User: The target is a J domain-containing protein from Alphaproteobacteria, possibly a single domain of it.

Target sequence: MGKRCWNCKDRVSHEEFFCKSCGKIQENVEINEFEIFSIDKKVLIDLDLLEKNYLKLQIVFHPNKFIGLSQREIEASNKYSSKINESYNLLKNYVDRINLILEKSGVSIMNHDKTYKNSELLQDIMEIQEEFMFAEGNQKKIVKERIKKLIDKILFETEVLYKKRDYDQMLNNSIKLSYLNKILN

Starting minibinder sequence: MTPEQRAEAREFVAELLRMASELFARLAEEIRRQPGLSEEQKDRKIAAKEQELIDFADLVTYLFFGQGLQ

Predicted structure:
Amino acid sequence: MGKRCWNCKDRVSHEEFFCKSCGKIQENVEINEFEIFSIDKKVLIDLDLLEKNYLKLQIVFHPNKFIGLSQREIEASNKYSSKINESYNLLKNYVDRINLILEKSGVSIMNHDKTYKNSELLQDIMEIQEEFMFAEGNQKKIVKERIKKLIDKILFETEVLYKKRDYDQMLNNSIKLSYLNKILN
Amino acid sequence: MTPEQRAEAREFVAELLRMASELFARLAEEIRRQPGLSEEQKDRKIAAKEQELIDFADLVTYLFFGQGLQ
């Protein structure tokens, strides 16, 4: 579908914030969270690239760049800046990233009933909780270090599940990761 | 969530809390049997583990319902 710049009438894509010909900020840009930062939609992403591209976008959308422009241009810039910040926070957190991927696949904790009947998930959570509660002092630190390694393992497994389109197990892993992440913090 | 999904989530969370309560009871009994501790020391250790149970209950409730059970 063709889109034209409101200022110079040259062609713009739906994913471009600025017209390449005249530089004017565009309205109604259609870009998802991964596309904003030029990273592939995956469970395992390059966090350094995410950070680098986020910082570049902060410079592009700095409020000083929009002083003296029309109200619509300022509103567009504020809207995109908010979306960029929100998208960065979602992608930086592996739990939020996985849940975002699942949501785009039509799956969430709120609408998927098989998660609540999985006795394996219940047993996995309780094994970790038992280990955590029985640990004291330095042993709690050792348990937390093991949990960090378990999180990495589950993240790799979840990427494999995504490639297989096993969304049920991805959702279970997202719940496990939410639990593990909360224990560490 | 539909009413059916909410009921199933409640059952799952209730089972987790039941198992965690049993775990706490085991741990409290082990603490009571420790031969080198005063009763005050045992009470303090048990209270700390009870707080961990409460923290777990809050966490699992939050994960499935966002706040507390209704």

Expert: All the structures and binding outcomes here are computed predictions, not experimental measurements.

User: In the first trial, do A9K and F12V strengthen the binder's hold on the target?

Expert: Yes, predicted binding strengthens, and this becomes the running best. In the binder's first helix, K9 rests against target Y116, as alanine did. The smaller V12 keeps target Y116 and L122 but gives up L121, and binder M19 leaves L122. These contacts don't explain the gain, and neither substitution can be credited alone.

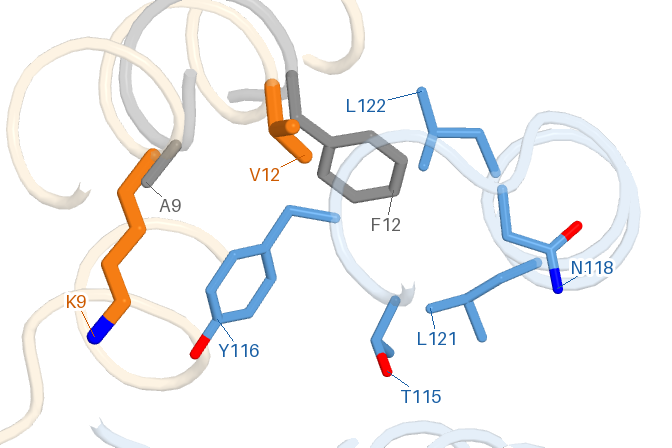
F12V and A9K near target Y116, L121 and L122, with old side chains gray, new ones orange and target residues blue. These views use one predicted model apiece and draw its polar contacts as dashes; some don't hold up in repeat predictions, and the text doesn't count them.

User: What's the binding outcome of E15G, L23G and Y62Q?

Expert: A large predicted reduction, with no reliable placement on the target. Binder E15 lay against target L122 and L23 against E130, while Y62 had no consistent contact. Glycine removes both contacting side chains and may also loosen the first helix.

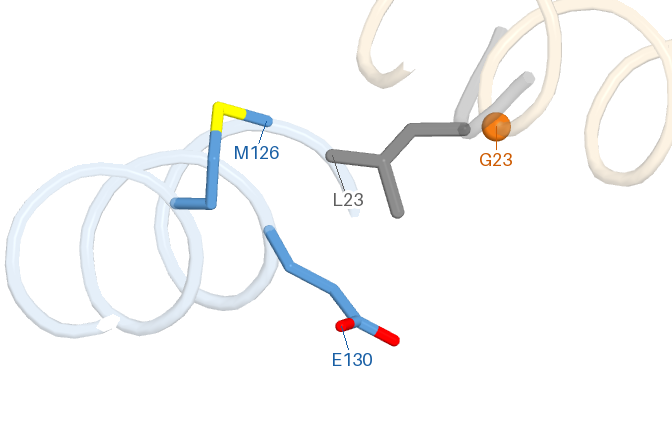
L23G near target M126 and E130, overlaid on the earlier pose.

User: Identify the impact of K9R and L23F on binding strength.

Expert: Predicted strength increases, and both carry forward. R9 trades target Y116 for contact with I109 and hydrogen bonds to the backbone of I109 and H112, a role suited to arginine's branched, hydrogen-donating tip. F23 keeps target E130 and adds M133. Binder F24, E52 and L63 also pick up target M133, F132 and I175, respectively, though binder R26 loses its salt bridge to E130. Either substitution could be responsible.

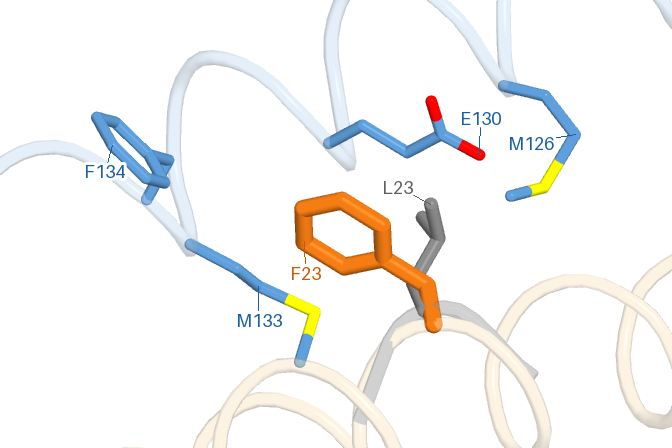
L23F beside target M126, E130, M133 and F134.

User: What's the verdict on E30Q, F56M and L63D?

Expert: Unfavourable, with much weaker predicted binding and no dependable pose. Binder E30 had no regular partner, but in the second helix F56 covered target I125, M126, Q129 and Y179, and L63 met I175, S178 and Y179. Losing a broad ring and putting a charge against this largely nonpolar surface are both plausible causes.

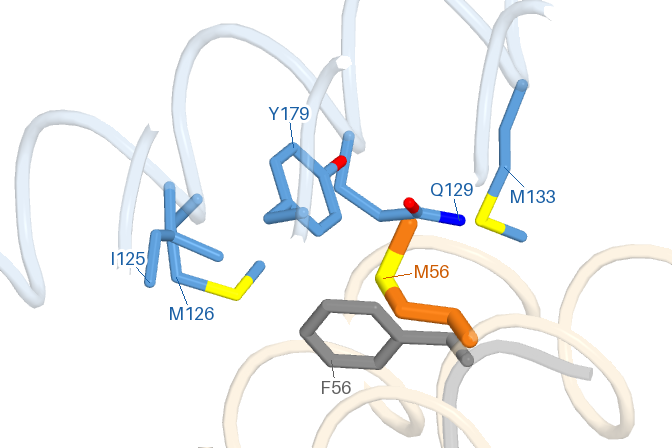
F56M among target I125, M126, Q129 and Y179, superimposed on the earlier pose.

User: Explain briefly how A20P, L27F and L63D change binding.

Expert: They sharply erode predicted binding, leaving the pose uncertain. Binder A20 only grazed target M126, but proline can disrupt a helix. Binder L27 sat against target M133 and F134, where a ring might not fit. Aspartate again replaces the nonpolar L63, though its share of the loss is unknown.

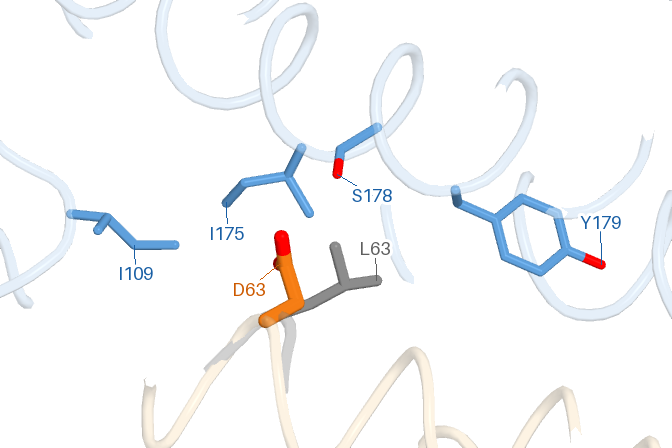
L63D near target I175, S178 and Y179, overlaid on the earlier pose.

User: Do R9F and M19Y strengthen the hold?

Expert: No, modelled binding gets far weaker, and no convincing complex forms. Phenylalanine's side chain cannot make the hydrogen bonds that binder R9 gave to the backbone of target I109 and H112. Tyrosine puts a rigid ring and a hydroxyl where flexible binder M19 met target M126. Either may matter.

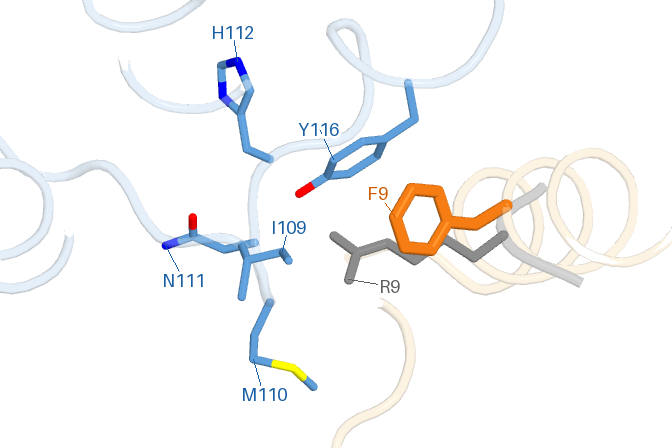
R9F near target I109, H112 and Y116, placed on the earlier pose.

User: What's the binding outcome of L27Y and E52V?

Expert: A steep predicted reduction, with the binder's position unresolved. Tyrosine may crowd the spot where binder L27 met target M133 and F134. Binder E52 touched target F132 and paired with K140, a salt bridge that valine cannot make.

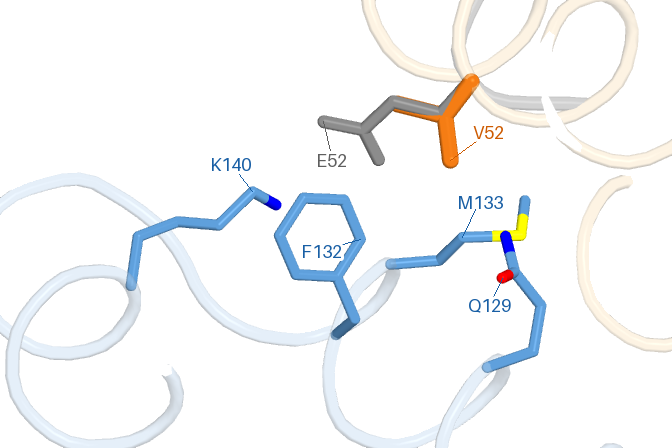
E52V near target F132 and K140, superimposed on the earlier pose.

User: Identify the impact of Q5F, L16F and E52K.

Expert: Computed binding strength decreases greatly, and no trustworthy pose emerges. Binder Q5 only brushed target N111, H112 and D113. Binder L16 nestled against target L122 and M126, possibly too closely to admit a ring. E52K would also turn attraction to target K140 into repulsion.

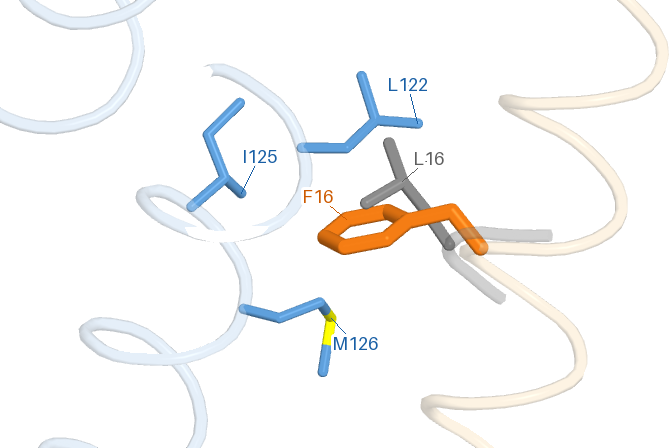
L16F beside target L122, I125 and M126, overlaid on the earlier pose.

User: What's the verdict on F23E, L27F and K49Q?

Expert: Unfavourable, with far weaker predicted binding and no settled pose. F23E replaces a ring lying on target E130 and M133 with a charge that could repel E130. L27F again adds bulk by target M133 and F134. Binder K49 hydrogen-bonded to the backbone of target M133 and A135 and paired with E136. Glutamine gives up that salt bridge, though it also removes a like charge near target K140.

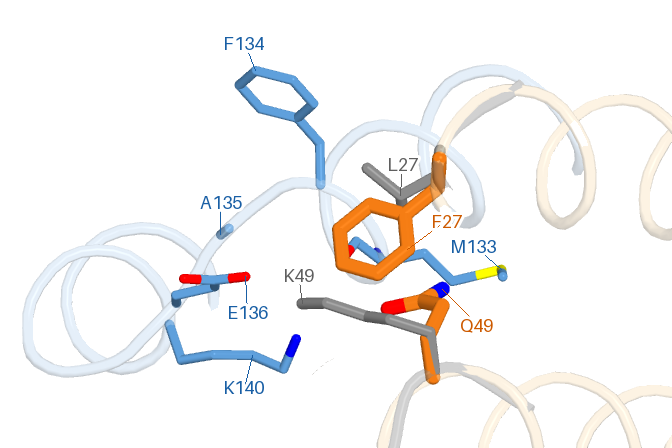
K49Q and L27F near target M133, F134, E136 and K140, placed on the earlier pose.

User: Explain briefly how R9E, K45H and L59S change binding.

Expert: They badly erode predicted binding, and the binder adopts a different pose. E9 loses arginine's backbone hydrogen bonds and merely skims the target's K52 and K56. Binder H45 lacks lysine's salt bridge to target E136, and S59 lacks leucine's contacts with target Y179 and K182. Losing these widely spaced attachments together may explain the move.

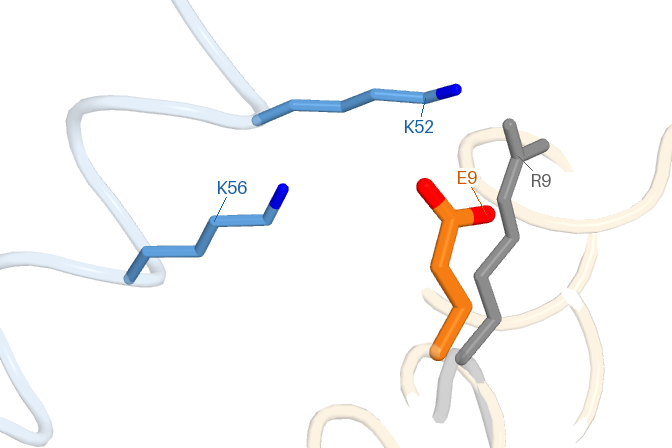
R9E near target K52 and K56, with the old binder overlaid on the new pose.

User: Do V12F and F23L strengthen the hold?

Expert: No, predicted binding gets much weaker. Both restore starting residues. F12 exchanges valine's contacts with target Y116 and K117 for N118 and L121, keeping L122, while L23 keeps target E130 but trades M133 for M126. Binder E8 loses its hydrogen bond to the K117 backbone, F24 leaves target M133, and E52 leaves F132. Added packing around target L122 and I125 apparently doesn't compensate.

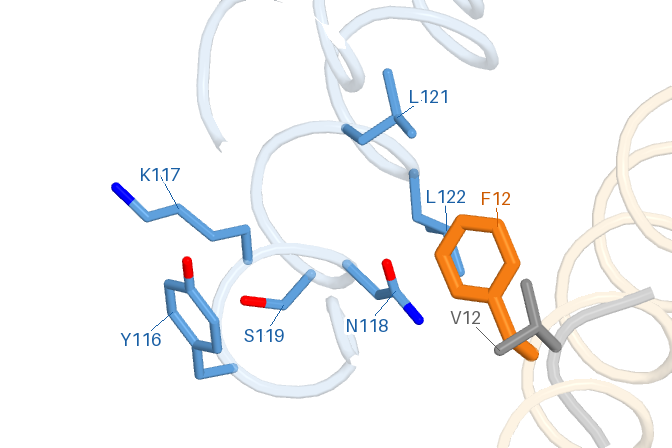
V12F among target Y116, K117, N118, L121 and L122.

User: What's the binding outcome of A20M and L59E?

Expert: No meaningful predicted shift, so the running best stays. M20 packs against target M126, which alanine hardly reached, while E59 loses leucine's contacts with target Y179 and K182 and forms no lasting salt bridge. The pose shifts, bringing binder E15 and M19 onto target L122 and breaking R9's hydrogen bond to I109. Gains and losses may cancel.

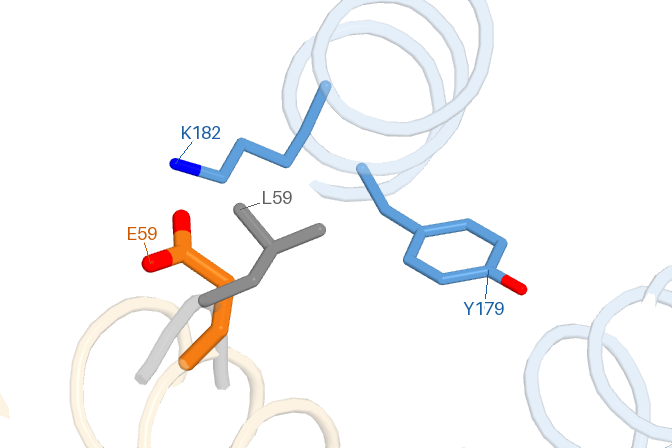
L59E beside target Y179 and K182.

User: Identify the impact of F24Y and L53Y.

Expert: Predicted binding strength falls steeply, without a reliable pose. Binder F24 rested on target M133, and L53 just reached it. The added hydroxyls and the extra bulk at 53 may suit neither that nonpolar side chain nor the packing between the binder's helices.

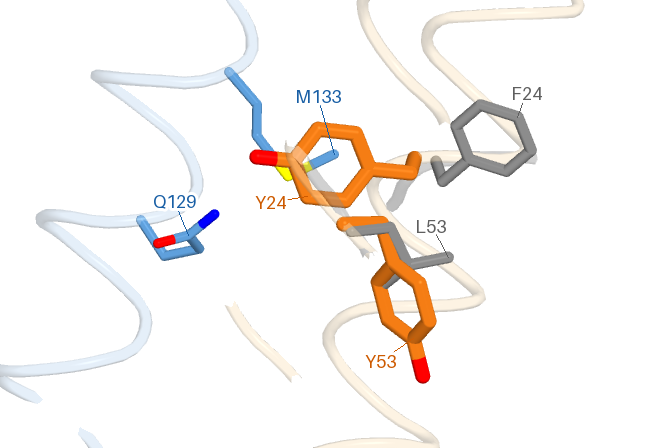
L53Y and F24Y near target Q129 and M133, superimposed on the earlier pose.

User: What's the verdict on E8Y, V12F and A20V?

Expert: Unfavourable, with much weaker modelled binding and an undefined pose. E8Y replaces the binder residue that hydrogen-bonded to the backbone of target K117. V12F again puts a ring where valine met target Y116, K117 and L122. A20V adds a branched side chain, less suited to helices, near target M126. Phenylalanine at 12 is a recurring suspect, but is not isolated.

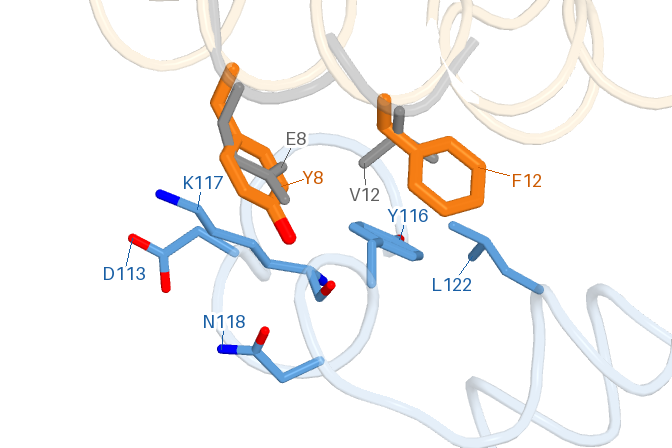
E8Y and V12F near target Y116, K117 and L122, overlaid on the earlier pose.

User: Explain briefly how M19F, F23L and E30H change binding.

Expert: They boost predicted binding, giving a new running best. F19 keeps methionine's contact with target M126 and extends to Q129. L23 keeps target E130 and swaps M133 for F134, and H30 also settles on F134, where glutamate had no stable contact. Rings plausibly suit these exposed helical surfaces.

The pose shifts: binder R26 regains its salt bridge to target E130, and E15 meets L122 and hydrogen-bonds to Q123, while E8 and R9 lose their hydrogen bonds to K117 and I109. F23L also appeared in a much poorer variant, so its effect may depend on the accompanying substitutions.

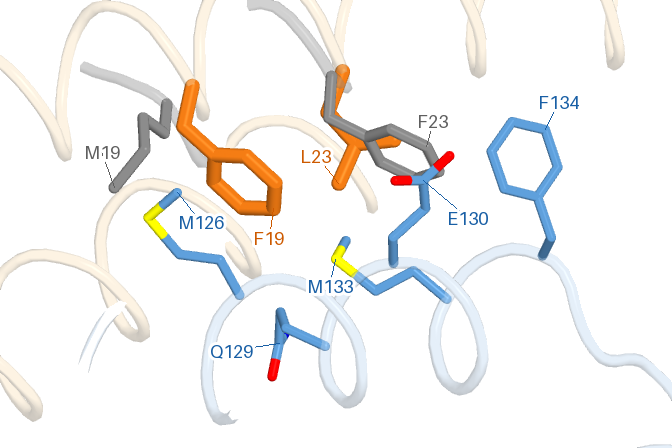
F23L and M19F beside target M126, Q129, E130 and F134.

User: Do E8V, F19W and E52D strengthen the hold?

Expert: No, predicted binding gets far weaker. V8 packs against target K117, which glutamate scarcely touched. W19 adds target E130 to M126 and Q129, and D52 keeps target M133 while gaining a salt bridge to K140. However, binder E15 loses target L122 and Q123, and Q34 loses its hydrogen bond to E136. Tryptophan may be too bulky, but the contacts don't clearly explain so large a drop.

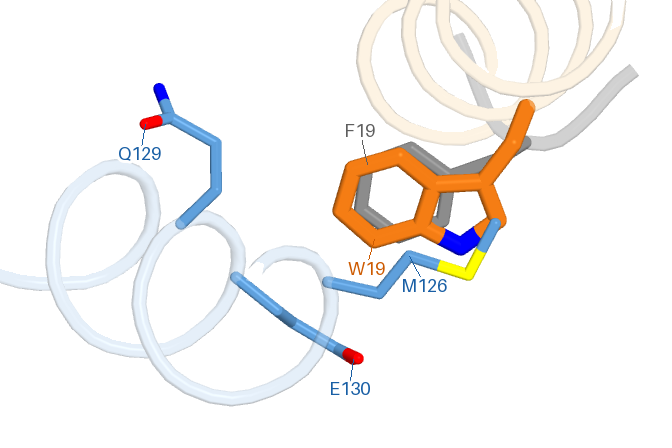
F19W beside target M126, Q129 and E130.

User: Which design is best overall?

Expert: The one from the trial of M19F, F23L and E30H. It differs from the start by A9R, F12V, M19F and E30H, with far better predicted binding and a confidently modelled interface.

Final sequence: MTPEQRAERREVVAELLRFASELFARLAEHIRRQPGLSEEQKDRKIAAKEQELIDFADLVTYLFFGQGLQ

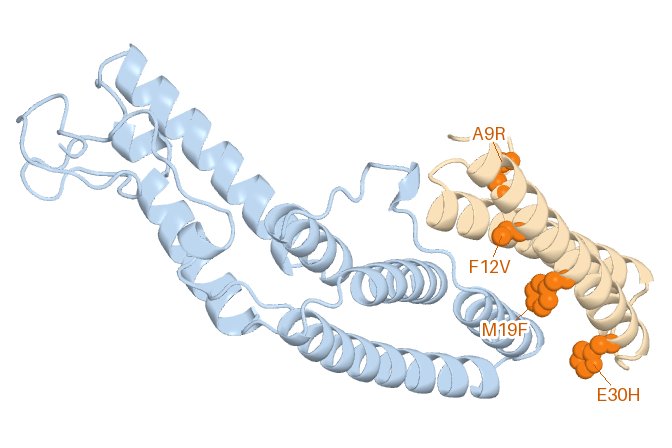
The whole final complex, with the target pale blue, the binder pale orange and side chains that differ from the start as orange spheres.

User: What does this target want from a binder?

Expert: The predictions favor a largely nonpolar face across two helices. In the binder's first helix, L16 and F19 cover target L122 and M126, while L23, L27 and H30 gather around F134. Position 23 accepts leucine or phenylalanine, depending on context. In the second helix, L53 meets target M133, aromatic F56 spans I125, M126, Q129 and Y179, and L63 and F64 cover the patch around L121, I175 and Y179. Position 59 appears more tolerant.

Polar partners line the edges, with binder E15 at target Q123, R26 at E130, Q34 and K45 at E136, and K49 at the M133 backbone. Binder R9 and V12 arrive in improving trials, though neither keeps a firm contact in the final pose.

The predictions disfavor variants with glycine or proline in the first helix, acids at 23 or 63, rings at 12, 16 or 27, tyrosine at 24 or 53, or tyrosine or tryptophan at 19. Every trial changes several residues together, so these cautions are inferences from combinations.